The starting design is a helical minibinder of 89 residues, set against the alpha subunit of exodeoxyribonuclease V from Pseudomonadota, or possibly a single domain of it. All structures and binding effects here are computed; none come from measurements.

Starting binder: SEQEEVSMSKSELLKIVKEMFEYIKKKDKEEKKIAIKEVFGVIISFLEDFGIDVDEVVKEFKKGIKNVEDDDFDFDKIYNAVVKAIESN

Target: MKTSSNLPHNTDHPQEKLQGSVERVTFHSESSGFCVLRVKVKGQRELITVIGSAASATAGEYIDCLGFWVNDRQHGQQFKTVSIKIVPPTTAKAV

In silico complex, binder last:
Amino acid sequence: MKTSSNLPHNTDHPQEKLQGSVERVTFHSESSGFCVLRVKVKGQRELITVIGSAASATAGEYIDCLGFWVNDRQHGQQFKTVSIKIVPPTTAKAV
Amino acid sequence: SEQEEVSMSKSELLKIVKEMFEYIKKKDKEEKKIAIKEVFGVIISFLEDFGIDVDEVVKEFKKGIKNVEDDDFDFDKIYNAVVKAIESN
Repeated sequence: MKTSSNLPHNTDHPQEKLQGSVERVTFHSESSGFCVLRVKVKGQRELITVIGSAASATAGEYIDCLGFWVNDRQHGQQFKTVSIKIVPPTTAKAV
Repeated sequence: SEQEEVSMSKSELLKIVKEMFEYIKKKDKEEKKIAIKEVFGVIISFLEDFGIDVDEVVKEFKKGIKNVEDDDFDFDKIYNAVVKAIESN
């Protein structure tokens, strides 16, 4: 009897991964680390607004994020993160 | 849920909105125009997460954005609209 499917499962979000290059730093707080980034993600036509916390944020860097997609209210895609890791760009490295 | 760290409290949102506006004010005119729109979308997203009616905030933004080409965007009016929206709920 698994009728729990009719319950709102919004809190059952498996964390998703998002990787991409930072095209713009819209905002970064040096004090809190809160940031709003515009990120180019492979497979996505539009820049993704990535919201999270990072000690530093620089356009051109590659990031690896864990988080959740925000439901579109006005059409803009947002990804709210639980973590952001700035990593070396490795996509061109190949084996 | 105790995973509220991915979302902000209302008081944290107000602090971040003010900080975002001060940051944007320092940008060049063209970057400022772009950043205003991007940041506004983020502000609205958080207000809606709180269940706050955003109609007045959106109305003030639409008025203010008409002045952005002349570098006359009134950040204080938008901030005050956000404060009022939060305090009304």

The binder lays helices 2 and 3 across the target's strands. From helix 2, E19, M20 and Y23 gather around target F27, while I16 joins loop residue M8 on target F34. From helix 3, V42 and F46 cover a nonpolar patch made of target F34, V36 and I51. Polar contacts flank it: binder E38 pairs with target R24 and R38, and binder S45 and D49 meet target K80. On helix 1, V6 touches target V82.

Each trial makes its swaps in the parent, the best design so far, and is compared with it.

Trial 1. Once Y23->W + I24->P is introduced, the predicted interaction with the target weakens sharply. Binder Y23 rests on target F27, whereas the larger tryptophan lies against T26 in a shifted pose. Position 24 has no steady contact either way, but proline lacks a backbone NH and may distort helix 2. Either swap could be responsible.

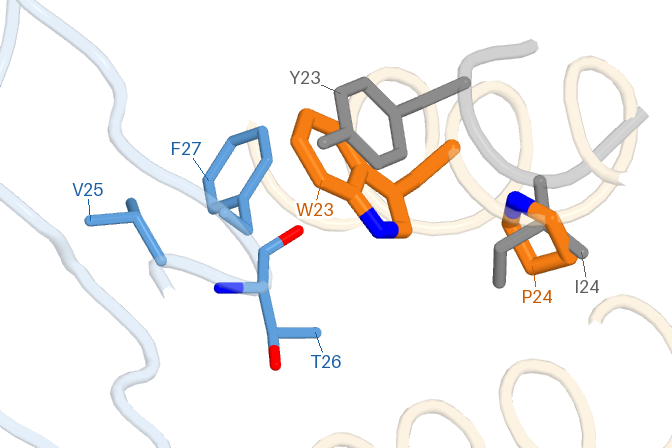
Y23->W + I24->P near target V25, T26 and F27, with the old binder laid onto the new pose, old side chains in gray, new ones in orange and target residues in blue. Dashes in these pictures mark polar contacts in a single prediction; the description keeps to bonds found in a majority of the models.

Trial 2. The binder with Y23->I + K27->M is predicted to underperform the parent. Isoleucine still reaches target F27, though without a flat ring to offer it. In the binder's loop, K27 grazes target V25 and T26, and methionine grazes only T26. Binder E38 also loses its salt bridge to target R24, so the cost may extend beyond the swapped sites.

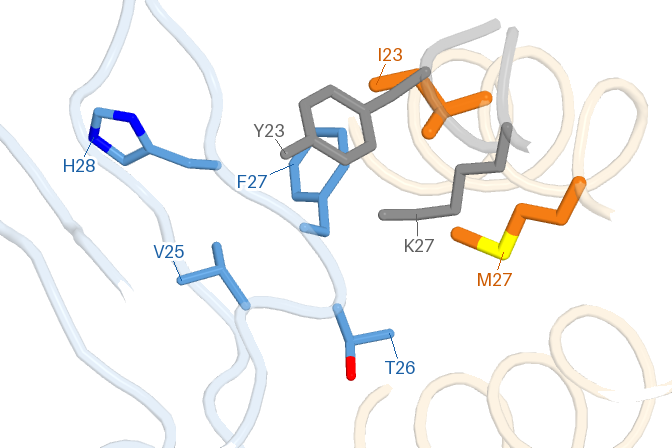
Y23->I + K27->M beside target V25, T26, F27 and H28.

Trial 3. The modelled affinity of the E38->L + E48->T variant is lower than the parent's. Leucine keeps glutamate's packing against target T26 and R38, but cannot hydrogen-bond to T26 or form salt bridges with R24 and R38. Binder position 48 has no steady partner before or after, so the likelier cause is the missing carboxylate beside the arginines.

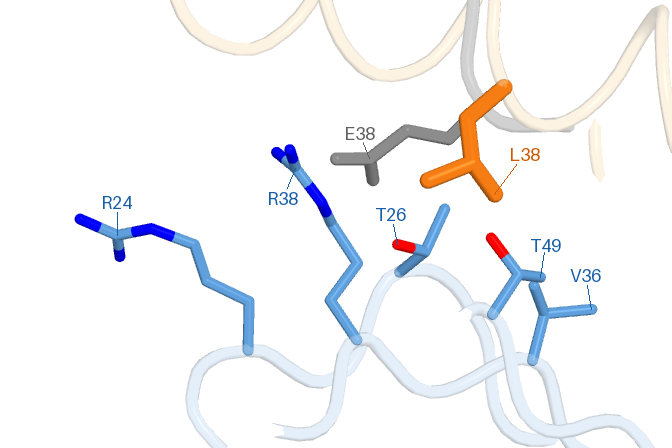
E38->L among target R24, T26, V36, R38 and T49.

Trial 4. With I16->M + F46->M in place, the computed interaction stays about the same. On helix 2, methionine keeps isoleucine's contact with target F34 and adds F27. On helix 3, methionine keeps F34 but gives up phenylalanine's contacts with target I51 and K80, and the pose shifts. A gain may offset a loss, or both sites may tolerate a flexible nonpolar chain. The parent is kept.

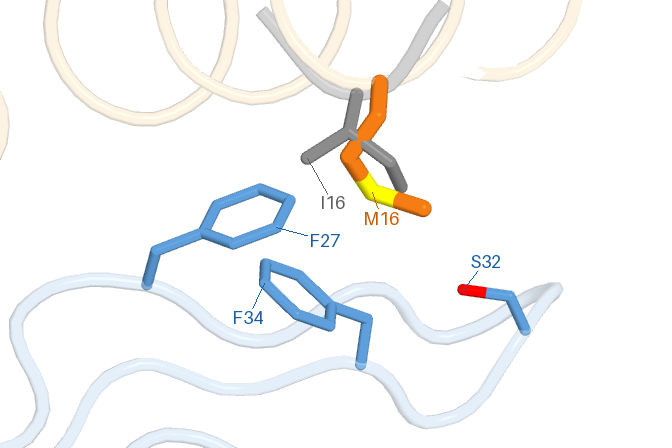
I16->M near target F27, S32 and F34.

Trial 5. The K27->R + V42->A binder falls far short of the parent in predicted binding. Arginine keeps the loop's charge and only brushes target T26. Alanine still touches target V36 and I51, but with less bulk than valine. The pose moves, and binder F46 comes off I51. An underfilled nonpolar patch is a plausible cause, though the alanine is not tested alone.

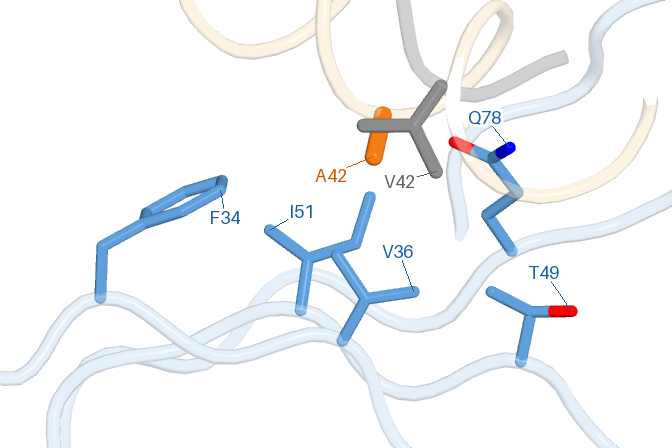
V42->A facing target F34, V36, T49, I51 and Q78.

Trial 6. Y23->V + A35->S appears to have a much lower predicted affinity than the parent. Valine keeps a contact with target F27, while serine loses alanine's faint touch on T26. The binder settles differently, gaining contacts with target S32 and H75 but losing the salt bridge from its E38 to target R24. Tryptophan, isoleucine and valine at 23 have all accompanied losses, which suggests that tyrosine's shape suits the site, although each came with a second swap.

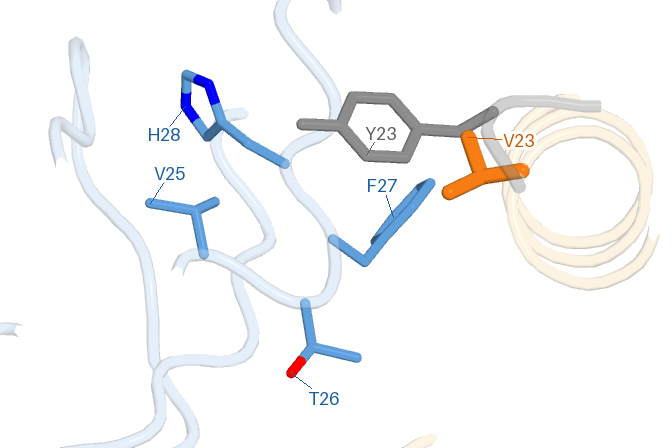
Y23->V next to target V25, T26, F27 and H28.

Trial 7. Once E5->Y + I16->L is introduced, the modelled interaction strengthens. On helix 1, glutamate has no steady partner, and tyrosine just reaches target V82. Leucine at 16 spans target F27 and F34, where isoleucine meets only F34. The added nonpolar contact may explain the gain, but it is modest and cannot be credited to one swap. Both are carried forward in the new parent.

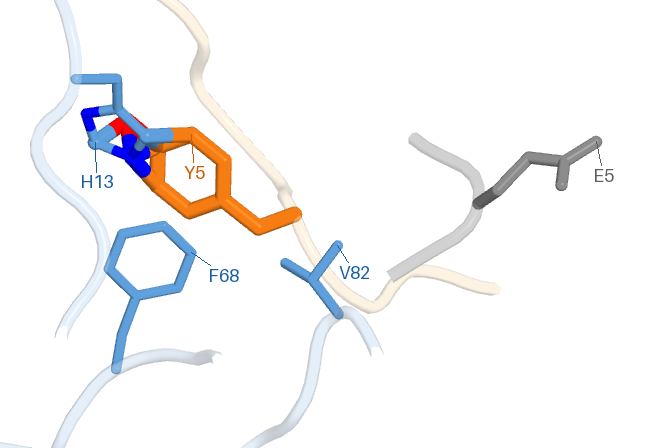
E5->Y near target H13, F68 and V82, with the old binder laid onto the new pose.

Trial 8. The binder with L16->W + E38->A is predicted to do far worse than the parent. No reliable pose emerges, so the new contacts are unknown. Tryptophan may be too large for leucine's place against target F27 and F34, and alanine cannot make glutamate's polar bonds to target R24, T26 and R38.

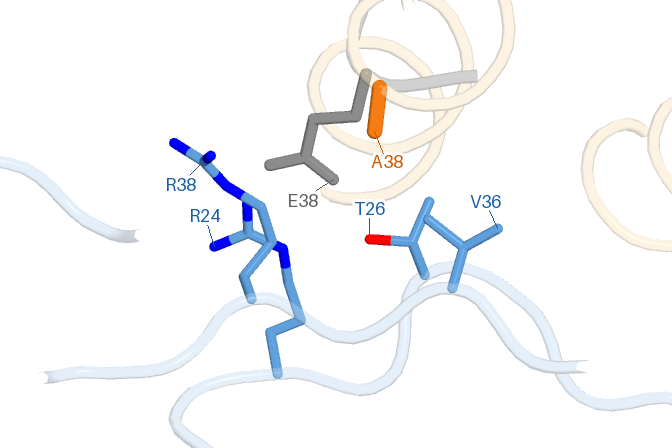
E38->A near target R24, T26, V36 and R38, with the variant laid onto the parent's pose.

Trial 9. For E19->Y + I44->Q, the expected affinity is lower than the parent's. Tyrosine lies against target F27 and S29 but drops glutamate's hydrogen bond to S29. On helix 3, glutamine gives up the contact that the parent's I44 makes with target H75. Binder Y23 also leaves target T26, and binder K27 loses a hydrogen bond to the backbone of target V25. The extra ring apparently does not repay these losses.

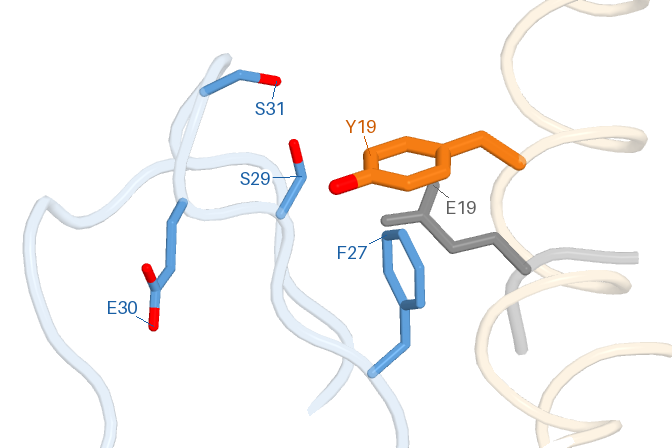
E19->Y beside target F27, S29, E30 and S31.

Trial 10. With V6->L + L16->I introduced, the predicted interaction grows stronger. In this parent V6 has no steady contact, whereas the longer leucine reaches target H9, F68 and K80. Binder Y5 now packs against target I51, and binder S7 and M8 make backbone hydrogen bonds with N6 and L7 in the target's N-terminal loop. Position 16 returns to isoleucine, keeping target F34 and releasing F27. Better seating of helix 1 seems the likeliest source of the gain. This variant becomes the parent.

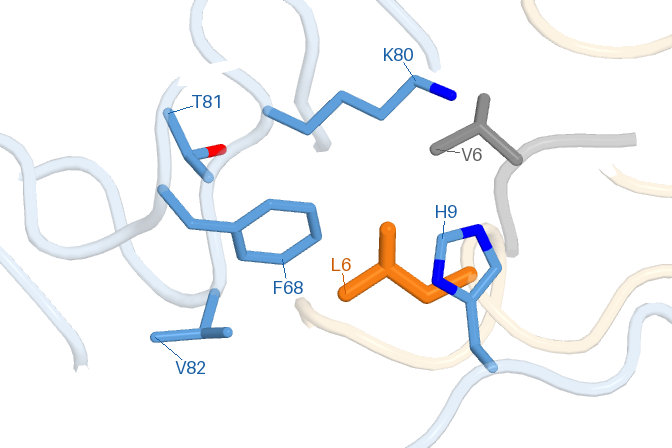
V6->L among target H9, F68, K80, T81 and V82.

Trial 11. The Y5->E + I44->E binder underperforms the parent in the prediction. The parent's Y5 lies against target F34, I51 and G52 and hydrogen-bonds to the backbone of I51 and T81. Glutamate keeps none of this, the pose shifts, and binder S7 and M8 lose their bonds to the target's loop. At 44, glutamate keeps isoleucine's contact with target H75 and adds a hydrogen bond, so the missing tyrosine looks the more probable cause.

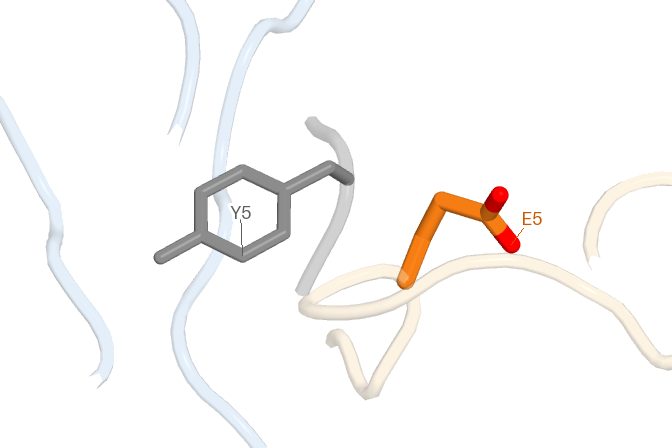
Y5->E with the old binder laid onto the new pose and no target residue close enough to draw.

Trial 12. The computed affinity of S45->N + K77->E seems lower than the parent's. Binder S45 hydrogen-bonds to target Q78 and K80, while asparagine keeps only K80. Position 77, on helix 5, has no steady target contact with either charge. The pose shifts and binder Y5 leaves target F34 and I51, but the contacts do not show which swap drives that.

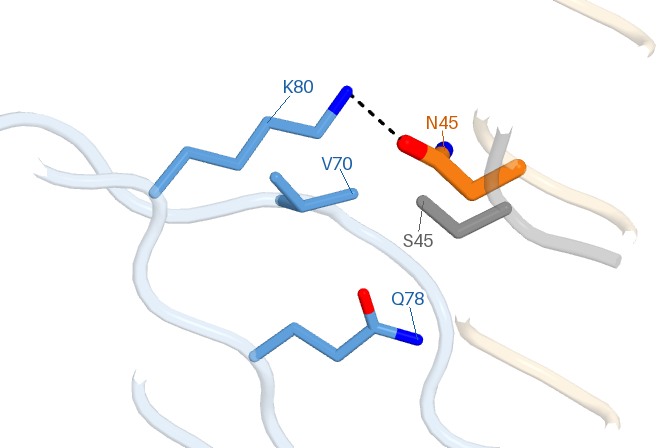
S45->N near target V70, Q78 and K80.

Trial 13. Once Y5->P + F46->Y is introduced, the modelled interaction weakens. Proline touches target F68, T81 and V82, but leaves the nonpolar patch and has no hydroxyl to replace tyrosine's hydrogen bonds. At 46, tyrosine retains phenylalanine's contacts with target F34, I51 and K80 but not L7. The pose moves and the backbone bonds to target N6 and L7 disappear, again suggesting that Y5 helps hold this end of the binder.

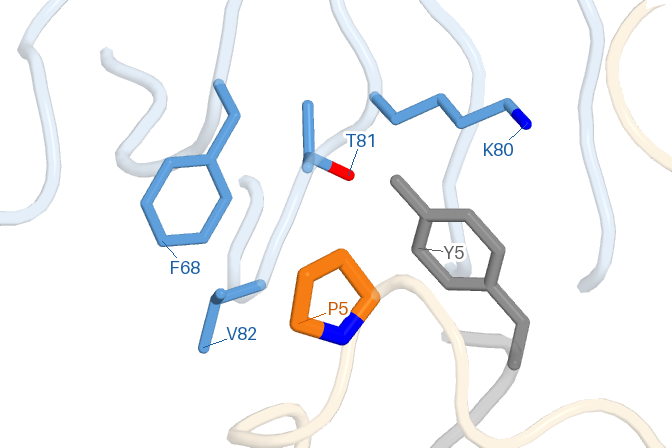
Y5->P near target F68, K80, T81 and V82, with the old binder laid onto the new pose.

Trial 14. The binder with Y5->P + E38->D is expected to trail the parent by a wide margin. Of tyrosine's partners, proline touches only target T81, and the shifted pose again lacks the backbone bonds to target N6 and L7. Aspartate, a carbon shorter than glutamate, holds target R38 but loses R24 and T26. Loosening separate parts of the interface together may explain the size of the drop.

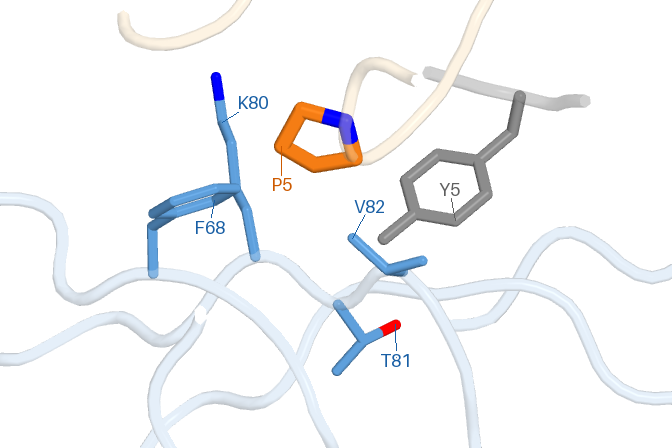
Y5->P beside target F68, K80, T81 and V82, with the old binder laid onto the new pose.

Trial 15. The predicted affinity of E38->D + S45->N is about the same as the parent's. Aspartate loses target R24 but keeps the salt bridge to R38 and the hydrogen bond to T26. Asparagine again holds target K80 without Q78, and binder K10 gains a hydrogen bond to target T3. Both swaps look tolerable here, which hints that their partner swaps mattered in trials 12 and 14. The parent stays.

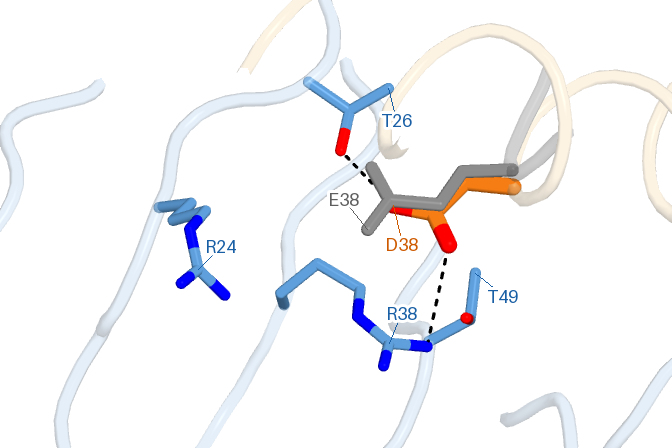
E38->D facing target R24, T26, R38 and T49.

Trial 16. With L6->F + E38->D in place, the computed interaction weakens greatly. Aspartate preserves all of glutamate's contacts, including both target arginines. Phenylalanine abandons leucine's place against target H9, F68 and K80 for F34, and in the shifted pose binder Y5 loses target I51 and G52. The bulkier ring probably unseats helix 1.

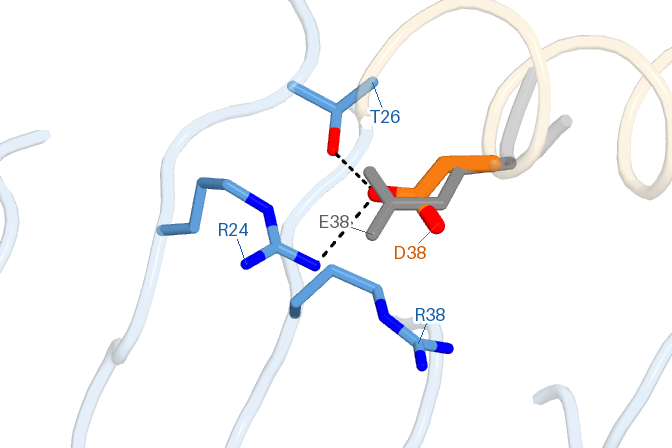
E38->D next to target R24, T26 and R38.

The best design overall comes from trial 10 and is predicted to bind far better than the start. Its modelled interface is confident, and with position 16 back to isoleucine it differs from the start only by E5->Y + V6->L.

Final binder: SEQEYLSMSKSELLKIVKEMFEYIKKKDKEEKKIAIKEVFGVIISFLEDFGIDVDEVVKEFKKGIKNVEDDDFDFDKIYNAVVKAIESN

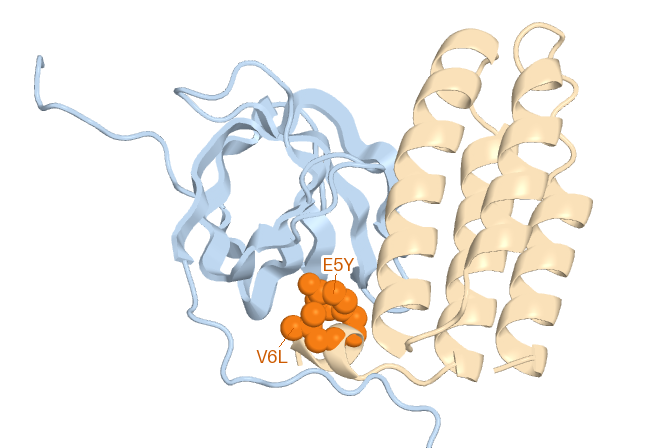
The whole final complex, with the target in pale blue, the binder in pale orange and the side chains that differ from the start as orange spheres.

Since the swaps all came in pairs, what this target wants at each position is an inference. On helix 1, the predictions favor tyrosine at 5, whose ring covers target F34 and I51 and whose hydroxyl can bond to the backbone. They favor leucine at 6 against target F68 and K80. With both present, the binder's next residues also pair with the target's N-terminal loop.

On helix 2, they favor a medium nonpolar side chain at 16 for target F34, glutamate at 19 for target S29, and tyrosine at 23 for target F27. On helix 3, they favor an acid at 38 beside the target's arginines, with glutamate the safer choice. Valine at 42 and phenylalanine, or perhaps methionine, at 46 fill the nonpolar patch, while a small hydrogen-bonding residue at 45 and the untested D49 meet target K80.

The predictions argue against proline in the contacting helices, glutamate at 5, large rings at 6 or 16, replacing Y23, shrinking V42 and removing the charge at 38.